# A nanobody at the peptidase cleft of UVS.2

A glutamate nested among three histidines marks this site, the signature of a zinc peptidase's catalytic centre. It belongs to our target, the peptidase M12A domain of embryonic protein UVS.2 from Xenopus laevis.

Target sequence: SAINDARFLWPKSADGIVPVPYNLSYSYNADQLALFKKAIQEFEALTCVRFVPWTTEVNFLNIMSNGGCGSLIGKNGGAQRLELDANGCMNMGIIQHELNHALGFYHEQNRSDRDDYVIIHTENIIPDFLKMFEKYNTNNLGIEYDYASVMHYSRYHYSINGDITIEPKPDPNVPIGQRDGLSILDISKINKLYECN

Starting nanobody: QVQLVESGGGLVQPGGSLRLSCAASGRILEYNDMNWVRQPPGKGLEWVSGISSSDGSTTYADSVEGRFTIIRDNDKKMVYLQMTSLKTEDTAVYYCARTLYDARGFSYEGQGTQVTVSS

Structure prediction before any mutation:
């Protein structure tokens, strides 16, 4: 779940919201912009987090299109890249996934307790990506493991041979890897981490 | 504020050596895999070397392996690139960068430091 160091969290303003400035450094088309706006509005509707257009703030997300989808974890200081490639990342769940990284969230299967919930089949993982399946010392916020999290990998993610890399347990058929959008527990985690009322 | 600042570039002859420095602010090195990337004249960014925040393991592009060494000093908040046996094709602006989570992209913010290898 979350990074276990509060210095990587975006600060709460006096009025109880968490503003996260962003700049779109790529000229996305009208449909892509509408999708991005819809994605950030869900954070606003359901949490105290507010993605706001950057003006003069020192710390902000510099959103770019450069062949991939990716983010740093939490607030890292200064301008920080968040990549949403126009040709592959303009999907509601993918946008929200990367924004959730920027709020301080790891992948669900990187949870310190993940081995109670999934089996990682390292023999089936492309060697260069083995580190993406490491456990971190996460702040799990007292919230249960969420197979439906937008932050959860699919069962075949980074497979070298087409075989399963992540197997839920005890039922291996539990759905994982959805990119439709923030789950109920994803929202609960944001609200708990940032102490939204 | 700029969180990664590169220095140490210069003009060297082929076969020469140079050490690049990257000063990191805050706890960047504690939580981020660090990389050197370079931009040769008229070309895009090219990954050079990386060092893991978790176990200190190092990786290198094929073109520099055996010649370049990446070094991290968490106490001094520094990352170095020790370059030896320099070739003209090593001419580039070198940037210190953090690995983006998920996509093997990079986050960099400094001006970079110019390395020119010319006789």
């Amino acid at each position: 779940s979350a990074i276990n160091d509060a210095r990587f969290l975006w600060p709460k303003s006096a009025d109880g919201i968490v503003p996260v400035p962003y700049n779109l450094s790529y000229s996305y088309n009208a449909d892509q912009l509408a999708l991005f706006k819809k994605a950030i509005q869900e954070f606003e509707a359901l949490t105290c987090v507010r993605f706001v257009p950057w003006t003069t703030e020192v710390n902000f997300l510099n959103i770019m299109s450069n062949g991939g989808c990716g983010s740093l974890i939490g607030k890292n200081g200064g301008a920080q890249r968040l990549e949403l490639d126009a040709n592959g990342c303009m999907n509601m769940g993918i946008i929200q996934h990367e924004l959730n990284h920027a709020l301080g969230f790891y992948h669900e299967q990187n949870r310190s307790d993940r081995d109670d919930y999934v089996i990682i089949h390292t023999e089936n993982i492309i060697p260069d990506f083995l580190k993406m399946f490491e456990k971190y010392n996460t702040n799990n916020l007292g919230i249960e493991y969420d197979y439906a999290s937008v932050m959860h990998y699919s069962r075949y993610h980074y497979s070298i041979n087409g075989d399963i890399t992540i197997e839920p347990k005890p039922d291996p058929n539990v759905p994982i890897g959805q990119r439709d959008g923030l789950s109920i527990l994803d929202i609960s985690k944001i609200n708990k981490l940032y102490e939204c009322n | 504020q700029v969180q990664l600042v590169e220095s140490g570039g210069g003009l060297v002859q082929p076969g020469g050596s140079l050490r690049l420095s990257c000063a990191a602010s805050g706890r960047i090195l504690e939580y981020n895999d660090m990389n050197w990337v370079r931009q040769p004249p008229g070309k895009g960014l090219e990954w050079v070397s990386g060092i893991s925040s978790s176990d200190g393991s190092t990786t290198y592009a094929d073109s520099v392996e055996g010649r370049f060494t990446i070094i991290r000093d968490n106490d001094k908040k520094m990352v170095y690139l020790q370059m030896t046996s320099l070739k003209t094709e090593d001419t580039a602006v070198y940037y210190c960068a953090r690995t983006l989570y998920d996509a093997r992209g990079f986050s960099y913010e400094g001006q970079g430091t110019q390395v020119t290898v010319s006789s």

Numbering runs sequentially along each chain, without an antibody scheme, so the target's glutamate is E98 and its histidines are H97, H101 and H107. Every structure and every effect on binding here is computed, not measured. Each design edits the binder's parent sequence, meaning the best one so far.

## The binder's loops along the cleft

Q: Binder S52 has no steady partner, and A103 grazes target C69 and G70. Tighter or looser binding after S52F/A103H?

A: Looser, by prediction. The design finds no reliable placement, so contacts cannot tell us which enlargement is responsible.

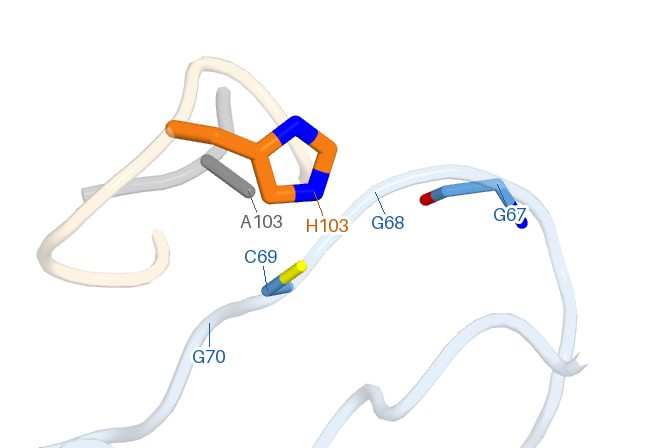
A103H beside target G67 to G70, with the old side chain gray, the new one orange and target residues blue. The close-ups each come from a single predicted structure, whose polar contacts are dashed; some don't hold up in repeat predictions, and the text doesn't count them.

Q: Binder S107 rests on target L72 and hydrogen-bonds to the R81 backbone. Does S107F retain less affinity than the parent sequence?

A: Yes, it is predicted to retain less, and its position is uncertain. A phenyl ring cannot make that bond and may be too bulky here.

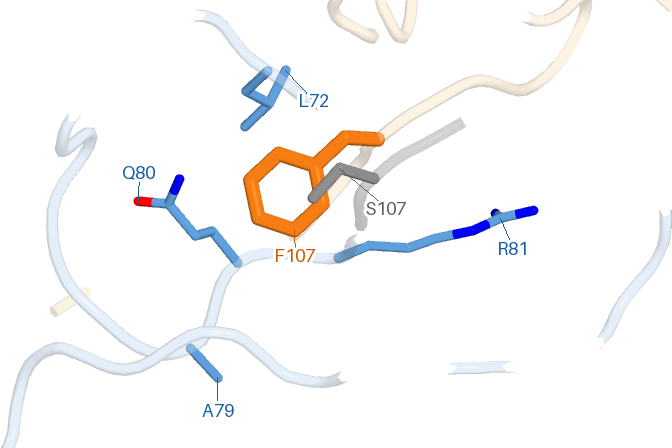
S107F near target L72, A79, Q80 and R81.

Q: Binder S54 lies just within reach of target E134. How does S54D compare with the parent sequence?

A: Its predicted affinity falls short. No dependable complex emerges, but repulsion between neighbouring carboxylates is a plausible cause.

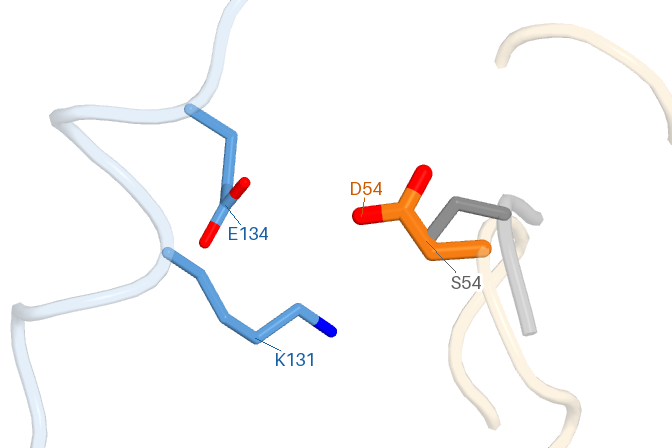
S54D near target K131 and E134.

Q: Binder N32 brushes target L72 and N76, as S54 brushes E134. Tighter or looser after N32G/S54D?

A: Probably looser, in a prediction that leaves the placement unresolved. Glycine shows no sign of rescuing the aspartate.

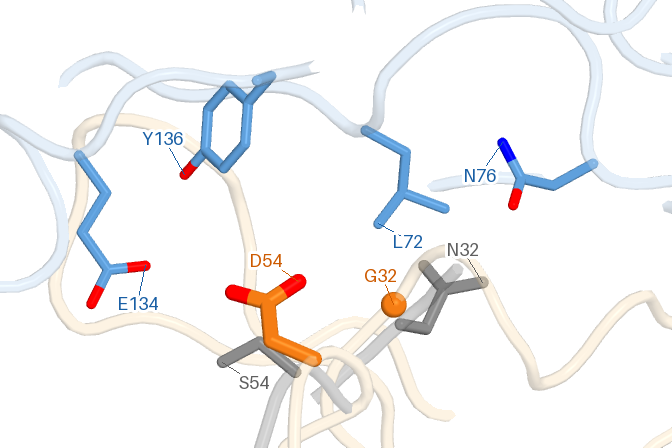
N32G/S54D with target L72, N76, E134 and Y136.

Q: Binder R104 lies against target F129, while S54 skims E134. Does S54F/R104F retain less affinity?

A: Yes, less is predicted. A ring beside target F129 sounds reasonable, but without a trustworthy structure we cannot blame either edit alone.

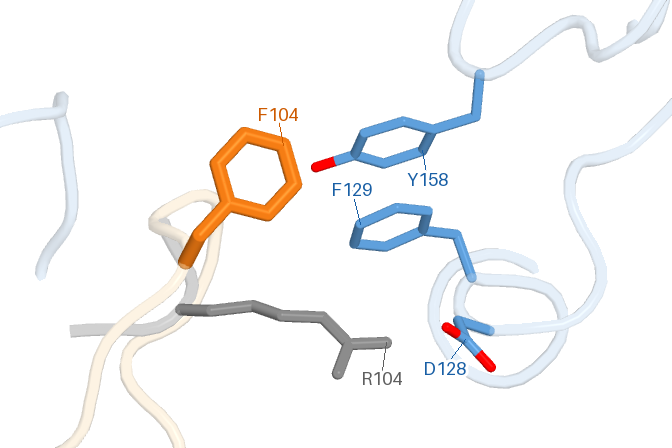
R104F near target D128, F129 and Y158.

## The target's N-terminal patch and the K131 rim

Q: Binder R27 forms a salt bridge with target D5 and presses against the positive R7. How does R27W compare in affinity?

A: It is predicted to outperform the parent sequence, and we carry it forward. W27 lies against target R7 and F8. Relief from charge repulsion, together with the ring's packing, probably outweighs the lost salt bridge.

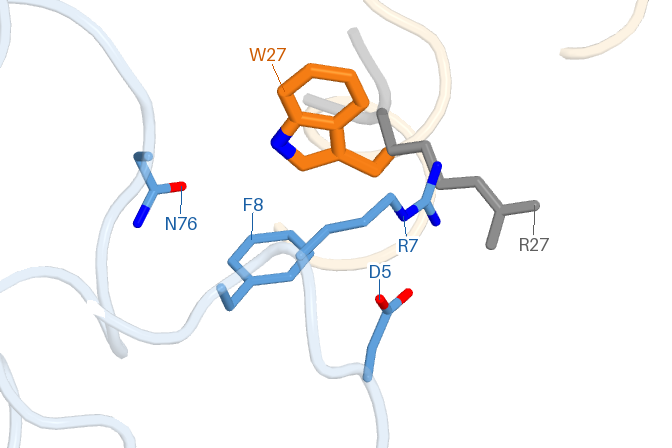
R27W among target D5, R7, F8 and N76.

Q: Binder D33 pairs with the charge of target K131, and G105 hardly reaches E83. Tighter or looser after D33Y/G105I?

A: Neither, really, as modelled, so the parent sequence stays. Y33 leans on target K131, and I105 on G68 and E83. Binder D55 takes over the salt bridge, while Y31 and Y101 lose hydrogen bonds, so gains and losses may cancel.

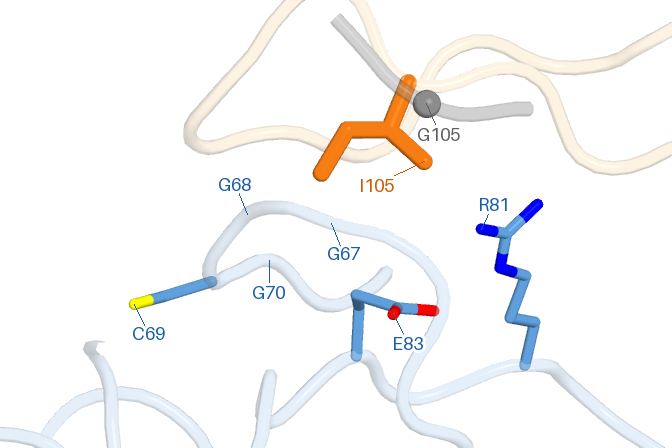
G105I near target G68, R81 and E83.

Q: Binder Y31 covers target I3, D5 and F8 and hydrogen-bonds to D5, while R104 now only grazes F129. Does Y31F/R104E retain less affinity?

A: Yes, far less by prediction, with no credible arrangement. The lost hydroxyl could matter, as could a new acid near target D128, but the pair does not separate them.

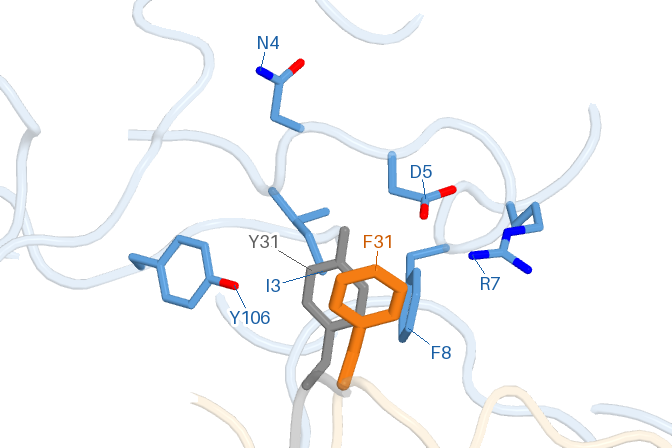
Y31F near target I3, D5, R7 and F8.

## The catalytic pocket and its edges

Q: Binder Y101 pairs backbones with target S71, nestles among I73, H101, Y106, H107, M132 and Y136, and hydrogen-bonds to H107 and N110. How does Y101Q compare?

A: It falls far short in predicted affinity and cannot be placed reliably. Glutamine can still hydrogen-bond, which suggests that this pocket needs the ring to fill it.

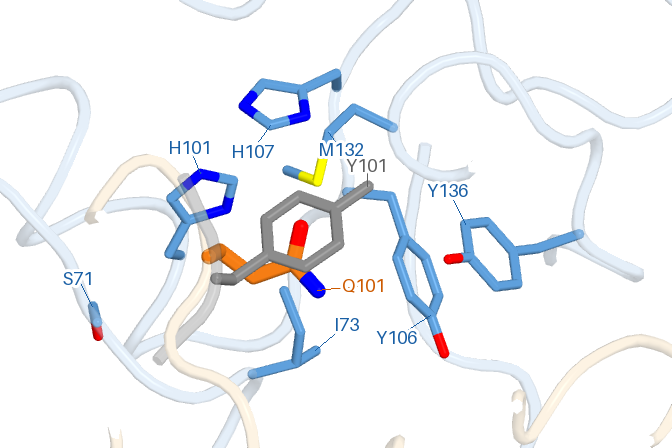
Y101Q among target I73, H101, Y106, H107, M132 and Y136.

Q: Binder A103 only skims target C69 and G70. Tighter or looser after A103H alone?

A: Neither, the prediction says, and we keep the parent sequence. H103 meets target G68, with small contact trades elsewhere. This casts suspicion on S52F in the earlier pair, although the parent sequence has since changed.

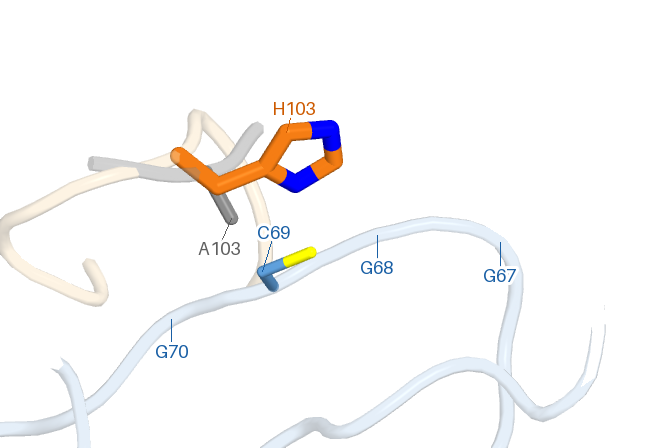
A103H alongside target G67, G68, C69 and G70.

Q: Binder W27 rests on target R7 and F8, and D33 bridges to K131. Does W27T/D33Y retain less affinity?

A: No, its computed affinity is about the same, and it is not adopted. T27 hydrogen-bonds to the target's N76 backbone, while Y33 lies across K131 and E134. Gains on that rim may offset the loss of tryptophan.

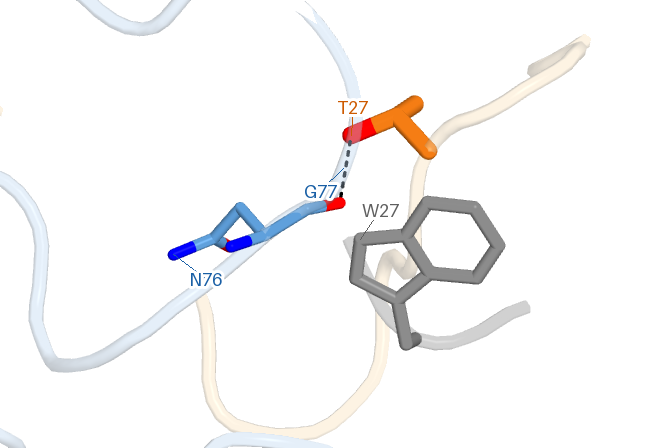
W27T near target N76 and G77, with the old binder laid onto the new pose.

Q: Binder I28 lightly touches target N76, and Y31 contacts I3, D5 and F8, with a hydrogen bond to D5. How does I28T/Y31I compare?

A: It closely matches the parent sequence in predicted affinity, without replacing it. T28 still grazes target N76, and I31 keeps only F8. Tyrosine's bond to D5 therefore looks dispensable, hinting that R104E drove the earlier large loss.

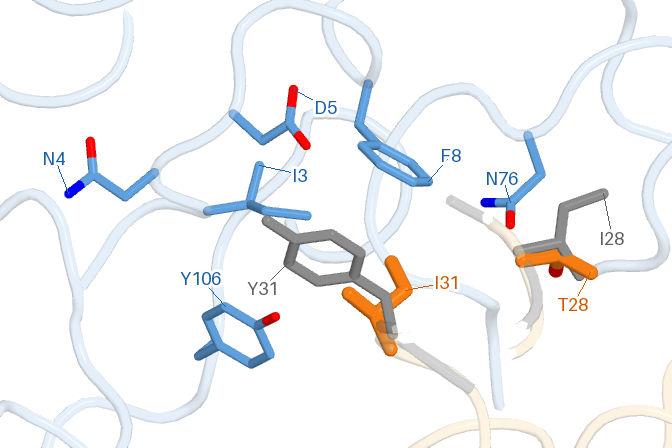
I28T/Y31I with target I3, D5, F8 and N76.

Q: Binder W27 sits against target R7 and F8, and S107 against L72 and R81. Tighter or looser after W27E/S107T?

A: Looser, as computed. E27 keeps both neighbours and adds a salt bridge to target R7, while T107 keeps L72 but loses R81. An exposed charge pair may be worth little, or threonine's branch may fit poorly; the contacts do not decide.

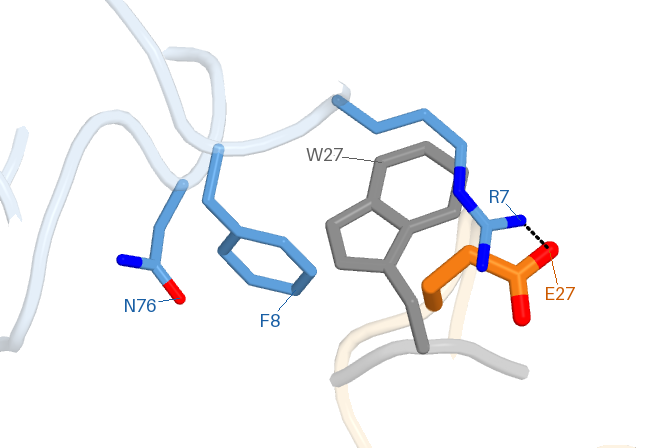
W27E beside target R7, F8 and N76.

Q: Binder D33 holds its salt bridge to target K131, and A103 scarcely meets C69 and G70. Does D33W/A103S retain less affinity?

A: No, it is predicted to hold more, and it becomes the parent sequence. W33 spans target K131 and E134 and hydrogen-bonds to E134, while S103 bonds to E83. Binder S52, S54 and T99 also gain rim contacts. Indole plausibly suits the long lysine and glutamate side chains, but tyrosine made similar contacts in a design with no net gain, and neither edit is tested alone.

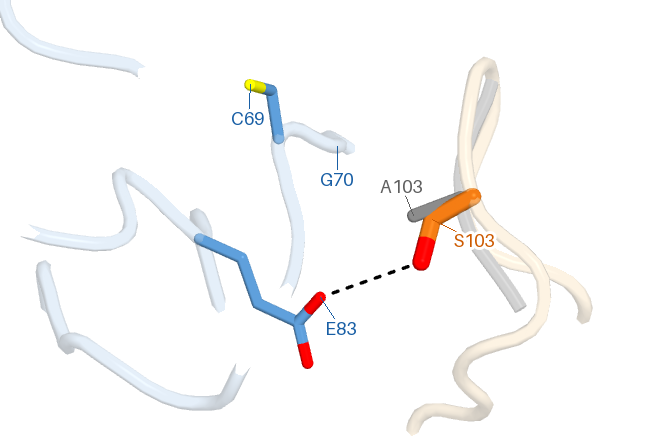
A103S near target C69, G70 and E83.

Q: Binder D102 hydrogen-bonds to target H97, H101, H107 and Y153, makes a backbone bond with Y158, and touches the like-charged E98. How does D102I compare?

A: Its predicted affinity falls far short, and no convincing complex forms. Isoleucine removes the like charge but cannot make side-chain hydrogen bonds, which apparently matter much more in this polar centre.

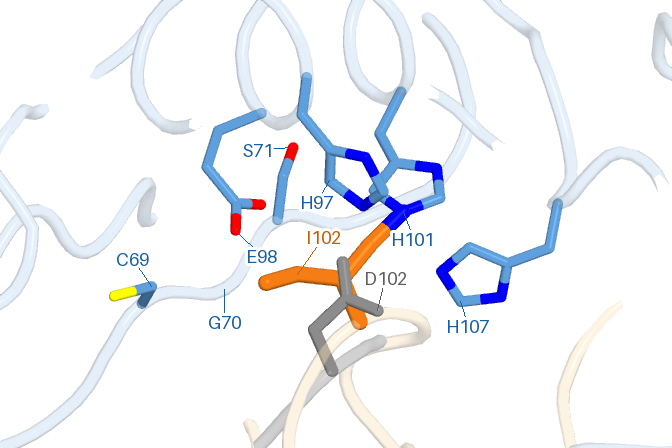
D102I among target H97, E98, H101 and H107.

## The glycine-rich stretch and the flanking loops

Q: Binder Y31 still covers target I3, D5 and F8, bonding to D5, and S103 bonds to E83. Tighter or looser after Y31L/S103H?

A: Slightly tighter, by prediction, and both edits go forward. L31 joins the hydrophobic target residues I3, F8 and I73. H103 lies along target G67 to G70 and E83, hydrogen-bonding to the G67 backbone, and binder E30 gains a salt bridge to target R7. Glycines leave backbone accessible to a flat ring, which may help, though histidine alone made no clear difference earlier.

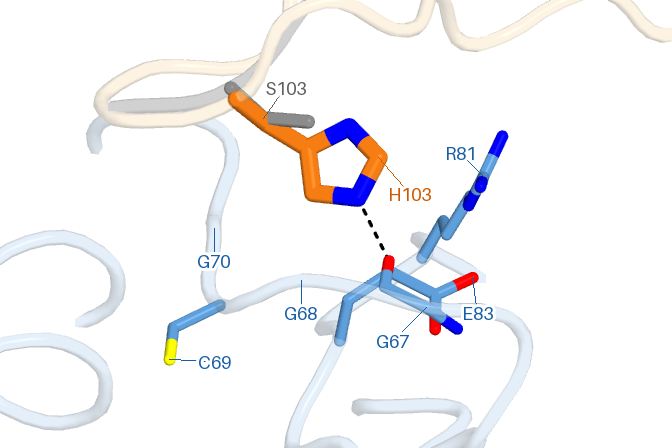
S103H beside target G67 to G70, R81 and E83.

Q: Binder I28 now rests on target N76, and S53 just reaches Y136. Does I28T/S53G retain less affinity?

A: Yes, less is expected. T28 only brushes target N76, and G53 has no steady partner. Binder W27 gains contacts, but S54 loses its bond to target E134 and R98 its bond to N76. Thinner packing or a more flexible loop could be responsible.

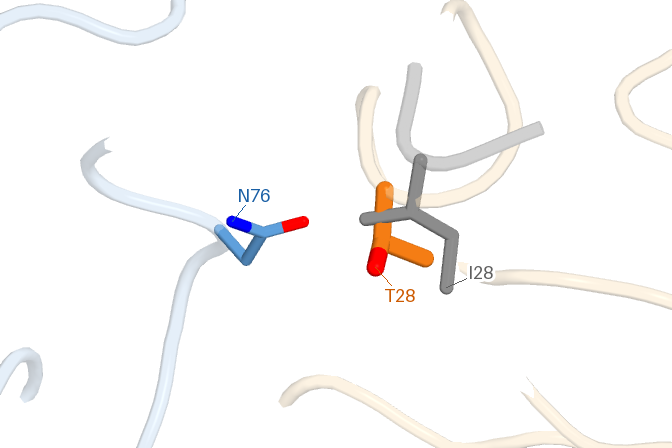
I28T next to target N76.

Q: Binder W33 covers target K131 and bonds to E134, while R104 forms a salt bridge with D128 and leans on F129. How does W33P/R104L compare?

A: It falls far short in modelled affinity. P33 has no lasting contact, and L104 touches target F129 and M132 but loses the salt bridge. Binder W27 also leaves target R7 and F8, suggesting that the whole binder shifts, perhaps because proline distorts its backbone.

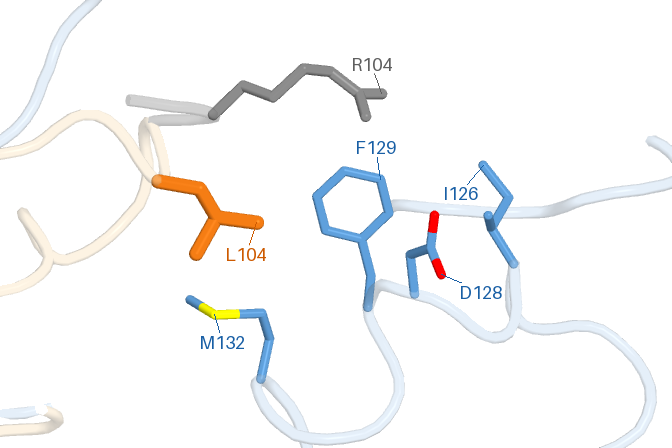
R104L among target I126, D128, F129 and M132.

## The whole interface

The best design overall is R27W/Y31L/D33W/A103H, with position 103 reached by way of serine. Its predicted binding is far better than that of the starting nanobody, and its interface is modelled with moderate confidence.

Final sequence: QVQLVESGGGLVQPGGSLRLSCAASGWILELNWMNWVRQPPGKGLEWVSGISSSDGSTTYADSVEGRFTIIRDNDKKMVYLQMTSLKTEDTAVYYCARTLYDHRGFSYEGQGTQVTVSS

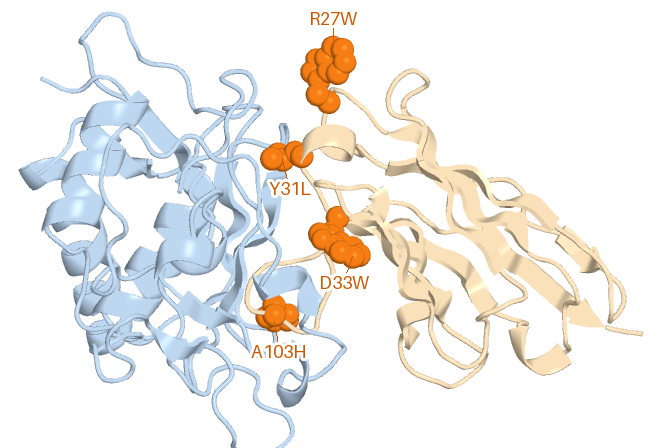
The final complex, with the target pale blue, the binder pale orange and side chains that differ from the start as orange spheres.

So what does this target want? At the centre, the predictions favor binder Y101 filling the pocket and D102 hydrogen-bonding to the target's histidines. The one replacement tried at each brings a large predicted loss.

Around that core, they favor tryptophan at binder position 27 against target R7 and F8, the only gain traced to a single edit. They also favor a broad ring at 33 over target K131 and E134, a hydrophobic side chain at 31, and a hydrogen-bonding one at 103, though these gains come from paired edits.

The predictions favor keeping the binder's small serines, avoiding an acid at 54 and bulk at 107. Less certainly, since the edits come in pairs, they favor keeping R104 and avoiding phenylalanine at 52, glycine at 53 and proline at 33.